# An antibody Fv against a Sulfoacidibacillus stress-response A/B barrel protein

The surface covered by this antibody centred on a short helix and the acidic loop leading into it. Around them lay a second acidic loop, a patch of proline and histidine, and both ends of the target chain. The target was a stress-response A/B barrel domain-containing protein from Sulfoacidibacillus.

Target sequence: MVEHVVLIKWKADVSEAEKQHLLESLKALRDQIEGIQELRVGHNFSARSLGYDAGLVVTFADVESLSSYGPHPLHQKVAVRLNQAADLLALDFHPL

Starting design: VH: EVQLVQSGPEVKKPGASIKVSCRASGYTFEYYGLTWVRQAPGQGLEWMGWIFGGSGVTNSAQKFQGRVTMTTDTSTSTAYMEVRSLRSDDTAVYYCARRSKANRNKPASDYWGQGTLVTVSS VL: DIVMTQSPLSLPVTLGQPASISCRSSRGLVHSNGNSSLNWFQQRPGQSPRRLIHNSSNRLSGVPDRFSGSGSRTDFTLKISRVEAEDVGVYYCMQSTEFPLTFGQGTKVEIK

Every effect came from comparing predicted interfaces, so both structures and outcomes were computed rather than measured. Each step mutated the parent, meaning the best design up to that point. Numbering is sequential along each chain and follows no antibody scheme.

## The target's termini and central helix

Step 1 made light-chain V30S in CDR-L1, where valine had rested against target H94 and P95. The mutant came out ahead in the prediction and became the parent. Serine stayed against H94, touched target M1 and hydrogen-bonded to its backbone, suggesting that a small polar group suited the place where the termini met.

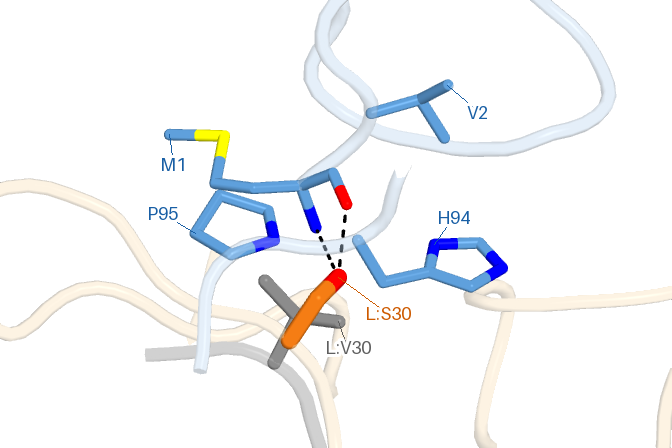
Light-chain V30S is shown with the old side chain in gray, the new one in orange, and target M1, V2, H94 and P95 in blue. These views use one predicted model apiece and draw its polar contacts as dashes; the description keeps to bonds found in a majority of the models.

Step 2 tried light-chain S37K, replacing a serine that touched target D62 and hydrogen-bonded to the backbone of M1 and A61. Predicted binding was greatly reduced, and the parent stayed. The mutant could not be placed reliably on the target. Despite the nearby acid, lysine was probably too long for the space.

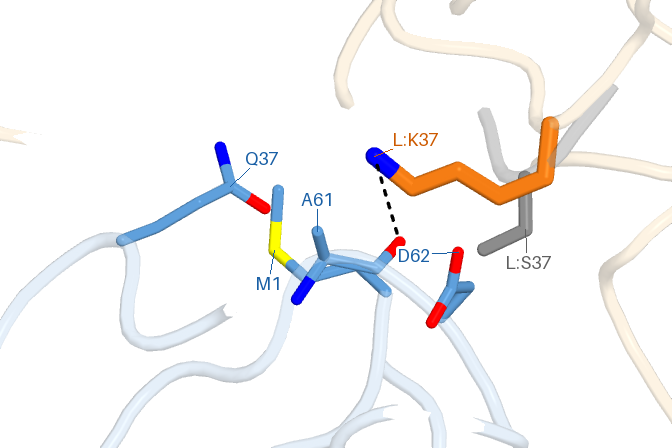
Light-chain S37K is shown with target M1, Q37, A61 and D62.

Step 3 introduced light-chain F99L in CDR-L3, where the ring had lain across target V63, E64 and S67. This design fell far behind in the prediction and was dropped. No dependable binding geometry emerged, but leucine plausibly lacked the broad, flat face needed to cover the helix.

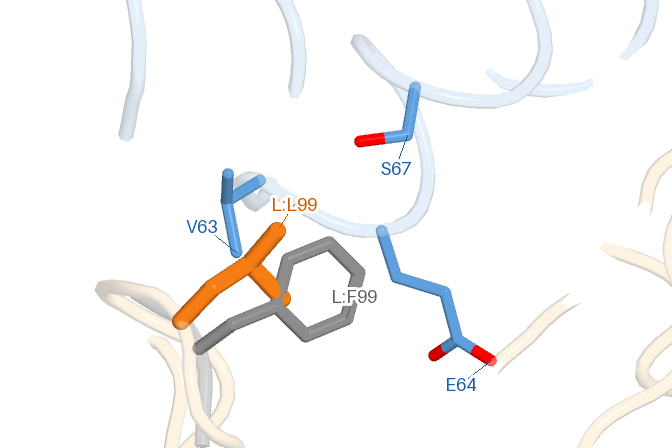
Light-chain F99L appears beside target V63, E64 and S67.

## The heavy-chain loops and CDR-L3

Step 4 combined heavy-chain G33L and R104V. The glycine had grazed target S68, while the arginine lay against target Q37, near the like charge of R30. Predicted binding was sharply reduced, and neither mutation was kept. The modelled complex was too uncertain to read. Leucine may have crowded the helix, or the arginine may have been useful despite its charge.

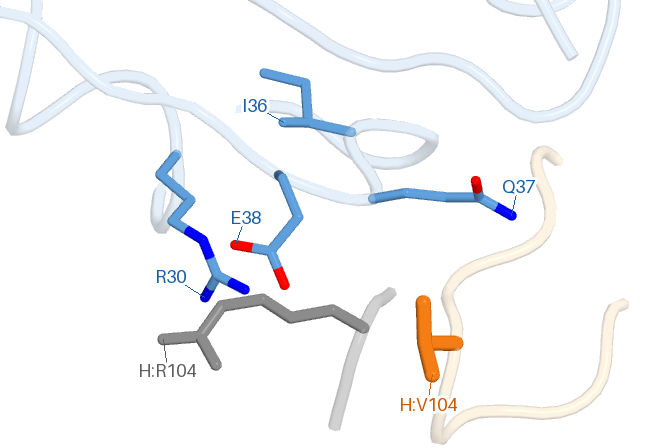
Heavy-chain R104V is shown with target R30, I36, Q37 and E38.

Step 5 paired heavy-chain F52Y, at a ring touching target S68, P71 and H72, with light-chain T97V, at a threonine touching target H94. The pair came out behind in the prediction and was discarded. Both positions kept their partners, but light-chain S30 lost its hold on target M1, and heavy-chain Y31 lost target L74. These indirect losses may have mattered, though neither mutation could be singled out.

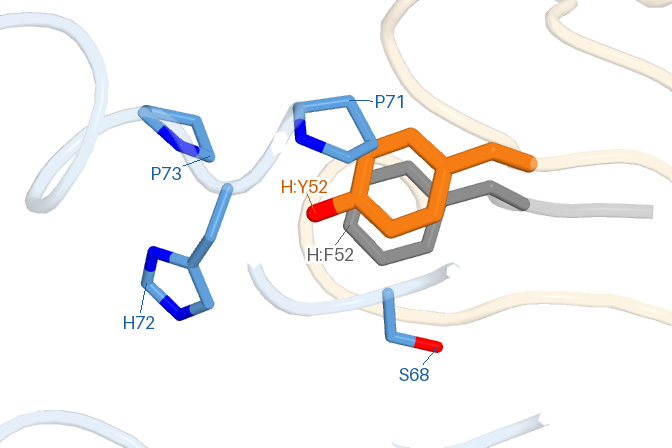
Heavy-chain F52Y appears with target S68, P71, H72 and P73.

Step 6 made heavy-chain Y32E and light-chain S96P. The tyrosine had hydrogen-bonded to target E34, and the serine had touched target D62 and shared a backbone hydrogen bond with V63. Predicted binding was essentially unchanged, so the parent stood. Proline preserved both contacts, while glutamate sat near the like charge of E34. A new hydrogen bond from heavy-chain W47 to target E64 may have offset that repulsion.

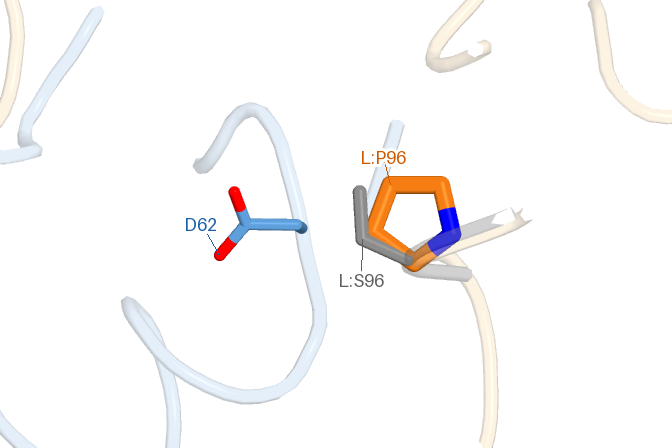
Light-chain S96P is shown beside target D62.

Step 7 joined heavy-chain Y31F, where tyrosine lay on target H72, P73 and L74, with light-chain F99L at the ring covering the central helix. The prediction put this design far behind, and it was dropped. Its position on the target was unresolved. F99L alone had already caused a large loss, so the effect of Y31F remained unknown.

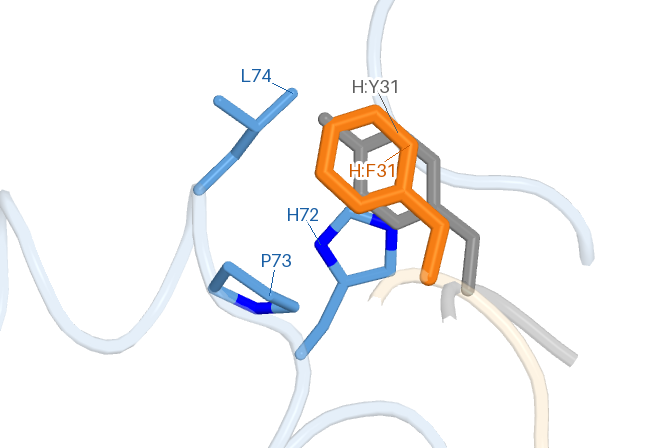
Heavy-chain Y31F is shown with target H72, P73 and L74.

Step 8 tested light-chain T97D, at the threonine resting on target H94. The mutant came out about level in the prediction and was not retained. Aspartate hydrogen-bonded to H94 and the backbone of target M1, while heavy-chain Y32 lost its bond to target E34. That loss, or the cost of partly burying a charge, may have cancelled the gains.

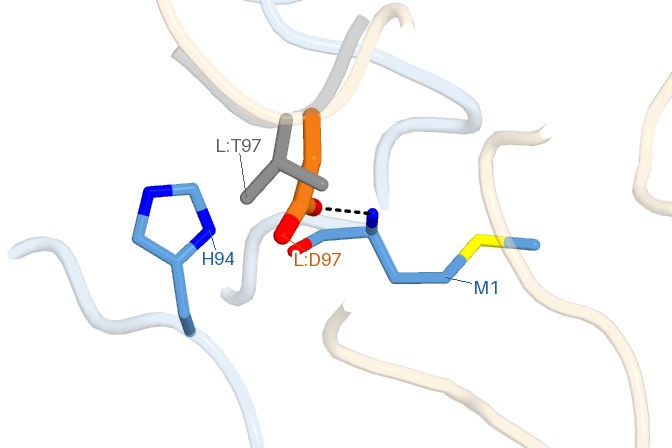
Light-chain T97D appears with target M1 and H94.

## The central helix and its neighbouring loops

Step 9 made light-chain F99W, enlarging the ring on target V63, E64 and S67. Predicted binding was improved, and the mutation was carried forward. Tryptophan kept those contacts and added a hydrogen bond to S67. Target E64 also exchanged its hydrogen bond with heavy-chain T35 for one with W50. Together with the leucine result, this suggested a preference for a broad aromatic face, with the indole NH as an added benefit.

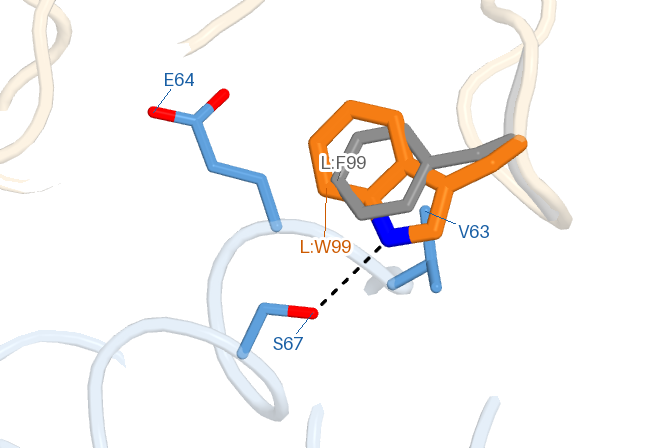
Light-chain F99W is shown with target V63, E64 and S67.

Step 10 combined heavy-chain K101L in CDR-H3 with light-chain S37A. The lysine had touched target G35 and hydrogen-bonded to S65, and the serine had bonded to the backbone of target M1 and A61. The pair came out ahead in the prediction and formed the next parent. Leucine settled against target E34 and G35, with a backbone hydrogen bond to E34. Alanine gave up the serine's bonds but still touched target D62, which gained a hydrogen bond from light-chain S96. Small size perhaps mattered more than a hydroxyl at light-chain 37, although the two contributions were not separated.

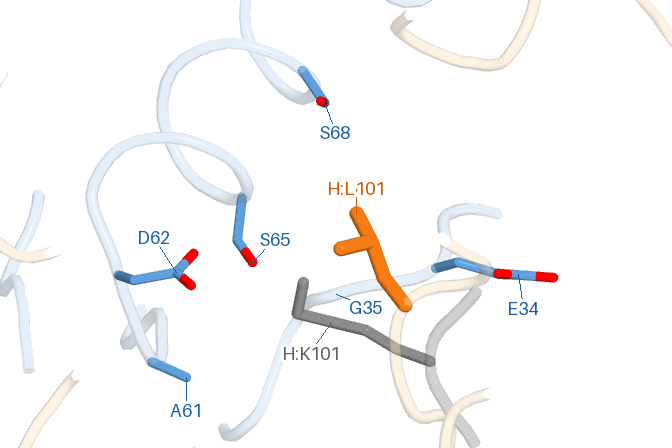
Heavy-chain K101L appears among target E34, G35, A61, D62, S65 and S68.

Step 11 tried heavy-chain W50Y in CDR-H2, where tryptophan spanned target E64, S67 and S68. Predicted binding was reduced by a wide margin, and tryptophan stayed. Tyrosine touched E64 and hydrogen-bonded to S68, but both it and light-chain W99 were out of contact with S67. The new bond apparently could not replace the larger ring's coverage of the helix.

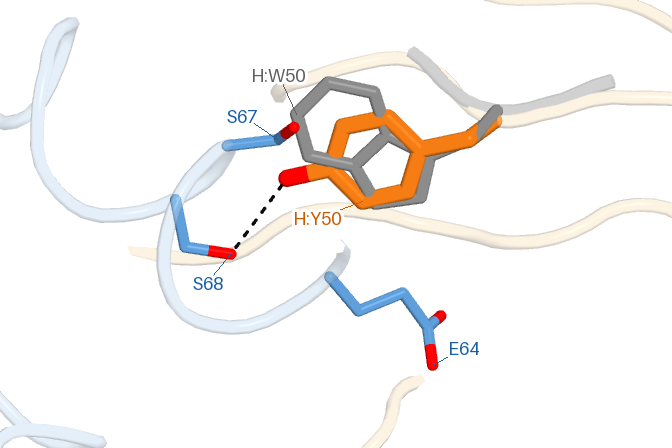
Heavy-chain W50Y is shown with target E64, S67 and S68.

## The CDR3 loops on either side of the helix

Step 12 introduced heavy-chain A102P and light-chain T97N. The alanine had only brushed target G35, while the threonine touched target H94 and made a backbone hydrogen bond to it. Predicted binding was improved, and both mutations were kept. Asparagine bonded to the backbone of target M1, and proline lay lightly along target G35 to Q37, A61 and S65. Heavy-chain R104 gained a salt bridge with target E38, and heavy-chain L101 reached target E64. Proline may have steadied CDR-H3 in a useful shape, but either mutation could have supplied the gain.

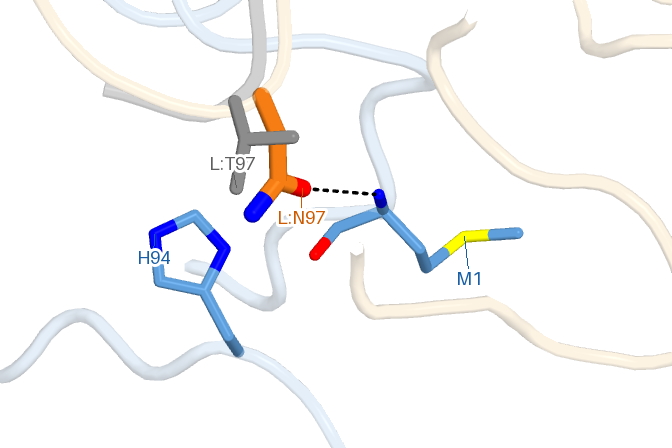
Light-chain T97N is shown with target M1 and H94.

Step 13 made light-chain S96L, replacing a serine that hydrogen-bonded to target D62 and, backbone to backbone, to V63. Leucine came out ahead in the prediction and entered the parent. It lost the bond to D62 but still lay against that residue and kept the link to V63. Light-chain S30 and S32 gained contacts with target P95. Since serine, proline and leucine all supported the backbone link, the benefit may have come from fuller packing or a shift in CDR-L1.

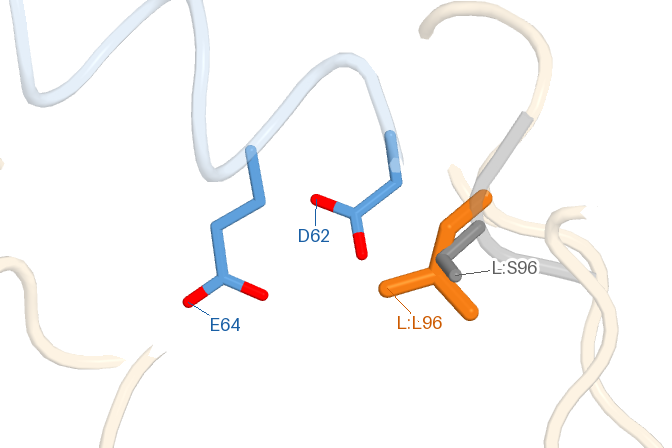
Light-chain S96L appears beside target D62 and E64.

Step 14 tested heavy-chain N103S, where asparagine had skimmed target E34 to Q37. Predicted binding was about the same, and the parent was retained. Serine hydrogen-bonded to the backbone of target G35, perhaps merely replacing a bond to water.

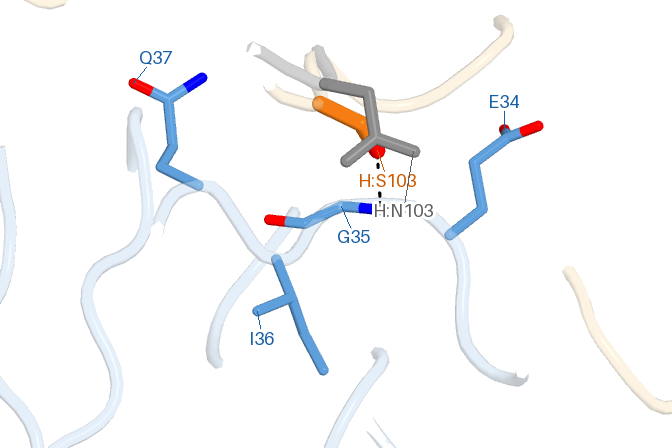
Heavy-chain N103S is shown with target E34, G35, I36 and Q37.

Step 15 repeated heavy-chain N103S alongside heavy-chain K106R, at a lysine with no lasting target contact. The pair finished roughly level in the prediction and was not adopted. Serine again bonded to target G35, and arginine only just reached target D31, probably too far out on the rim to matter.

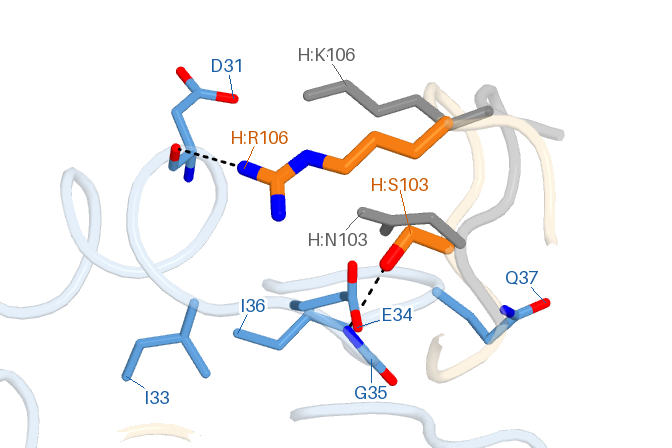
Heavy-chain N103S and K106R appear with target D31 and I33 to Q37.

## The interface as a whole

The best design came from step 13 and stood far ahead of the start in the prediction, with a confidently modelled interface. It carried heavy-chain K101L and A102P, and light-chain V30S, S37A, S96L, T97N and F99W.

Final design: VH: EVQLVQSGPEVKKPGASIKVSCRASGYTFEYYGLTWVRQAPGQGLEWMGWIFGGSGVTNSAQKFQGRVTMTTDTSTSTAYMEVRSLRSDDTAVYYCARRSLPNRNKPASDYWGQGTLVTVSS VL: DIVMTQSPLSLPVTLGQPASISCRSSRGLSHSNGNSALNWFQQRPGQSPRRLIHNSSNRLSGVPDRFSGSGSRTDFTLKISRVEAEDVGVYYCMQLNEWPLTFGQGTKVEIK

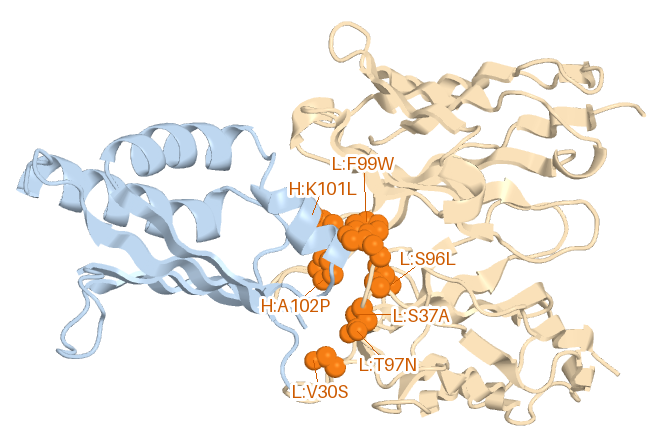
The whole final complex is shown with the target in pale blue, the binder in pale orange, and side chains that differ from the start as orange spheres.

Above all, the predictions favored large aromatics over the target helix from V63 to S68, with tryptophan at heavy-chain 50 and light-chain 99. Heavy-chain Y31 and F52 covered target P71 to L74, while heavy-chain R99 paired with target D62 and E64, and heavy-chain R104 with target E38. These supporting residues were never mutated alone.

Near the target's termini and D62, the predictions favored a small polar residue at light-chain 30, a small one at 37, and leucine at 96 with its backbone bond to target V63 intact. Leucine and proline at heavy-chain 101 and 102, and asparagine at light-chain 97, were favored only as members of pairs.

They disfavored smaller side chains at the two tryptophan positions, lysine at light-chain 37, heavy-chain G33L with R104V, and heavy-chain F52Y with light-chain T97V. An extra hydrogen bond at the rim was not always enough to improve predicted binding.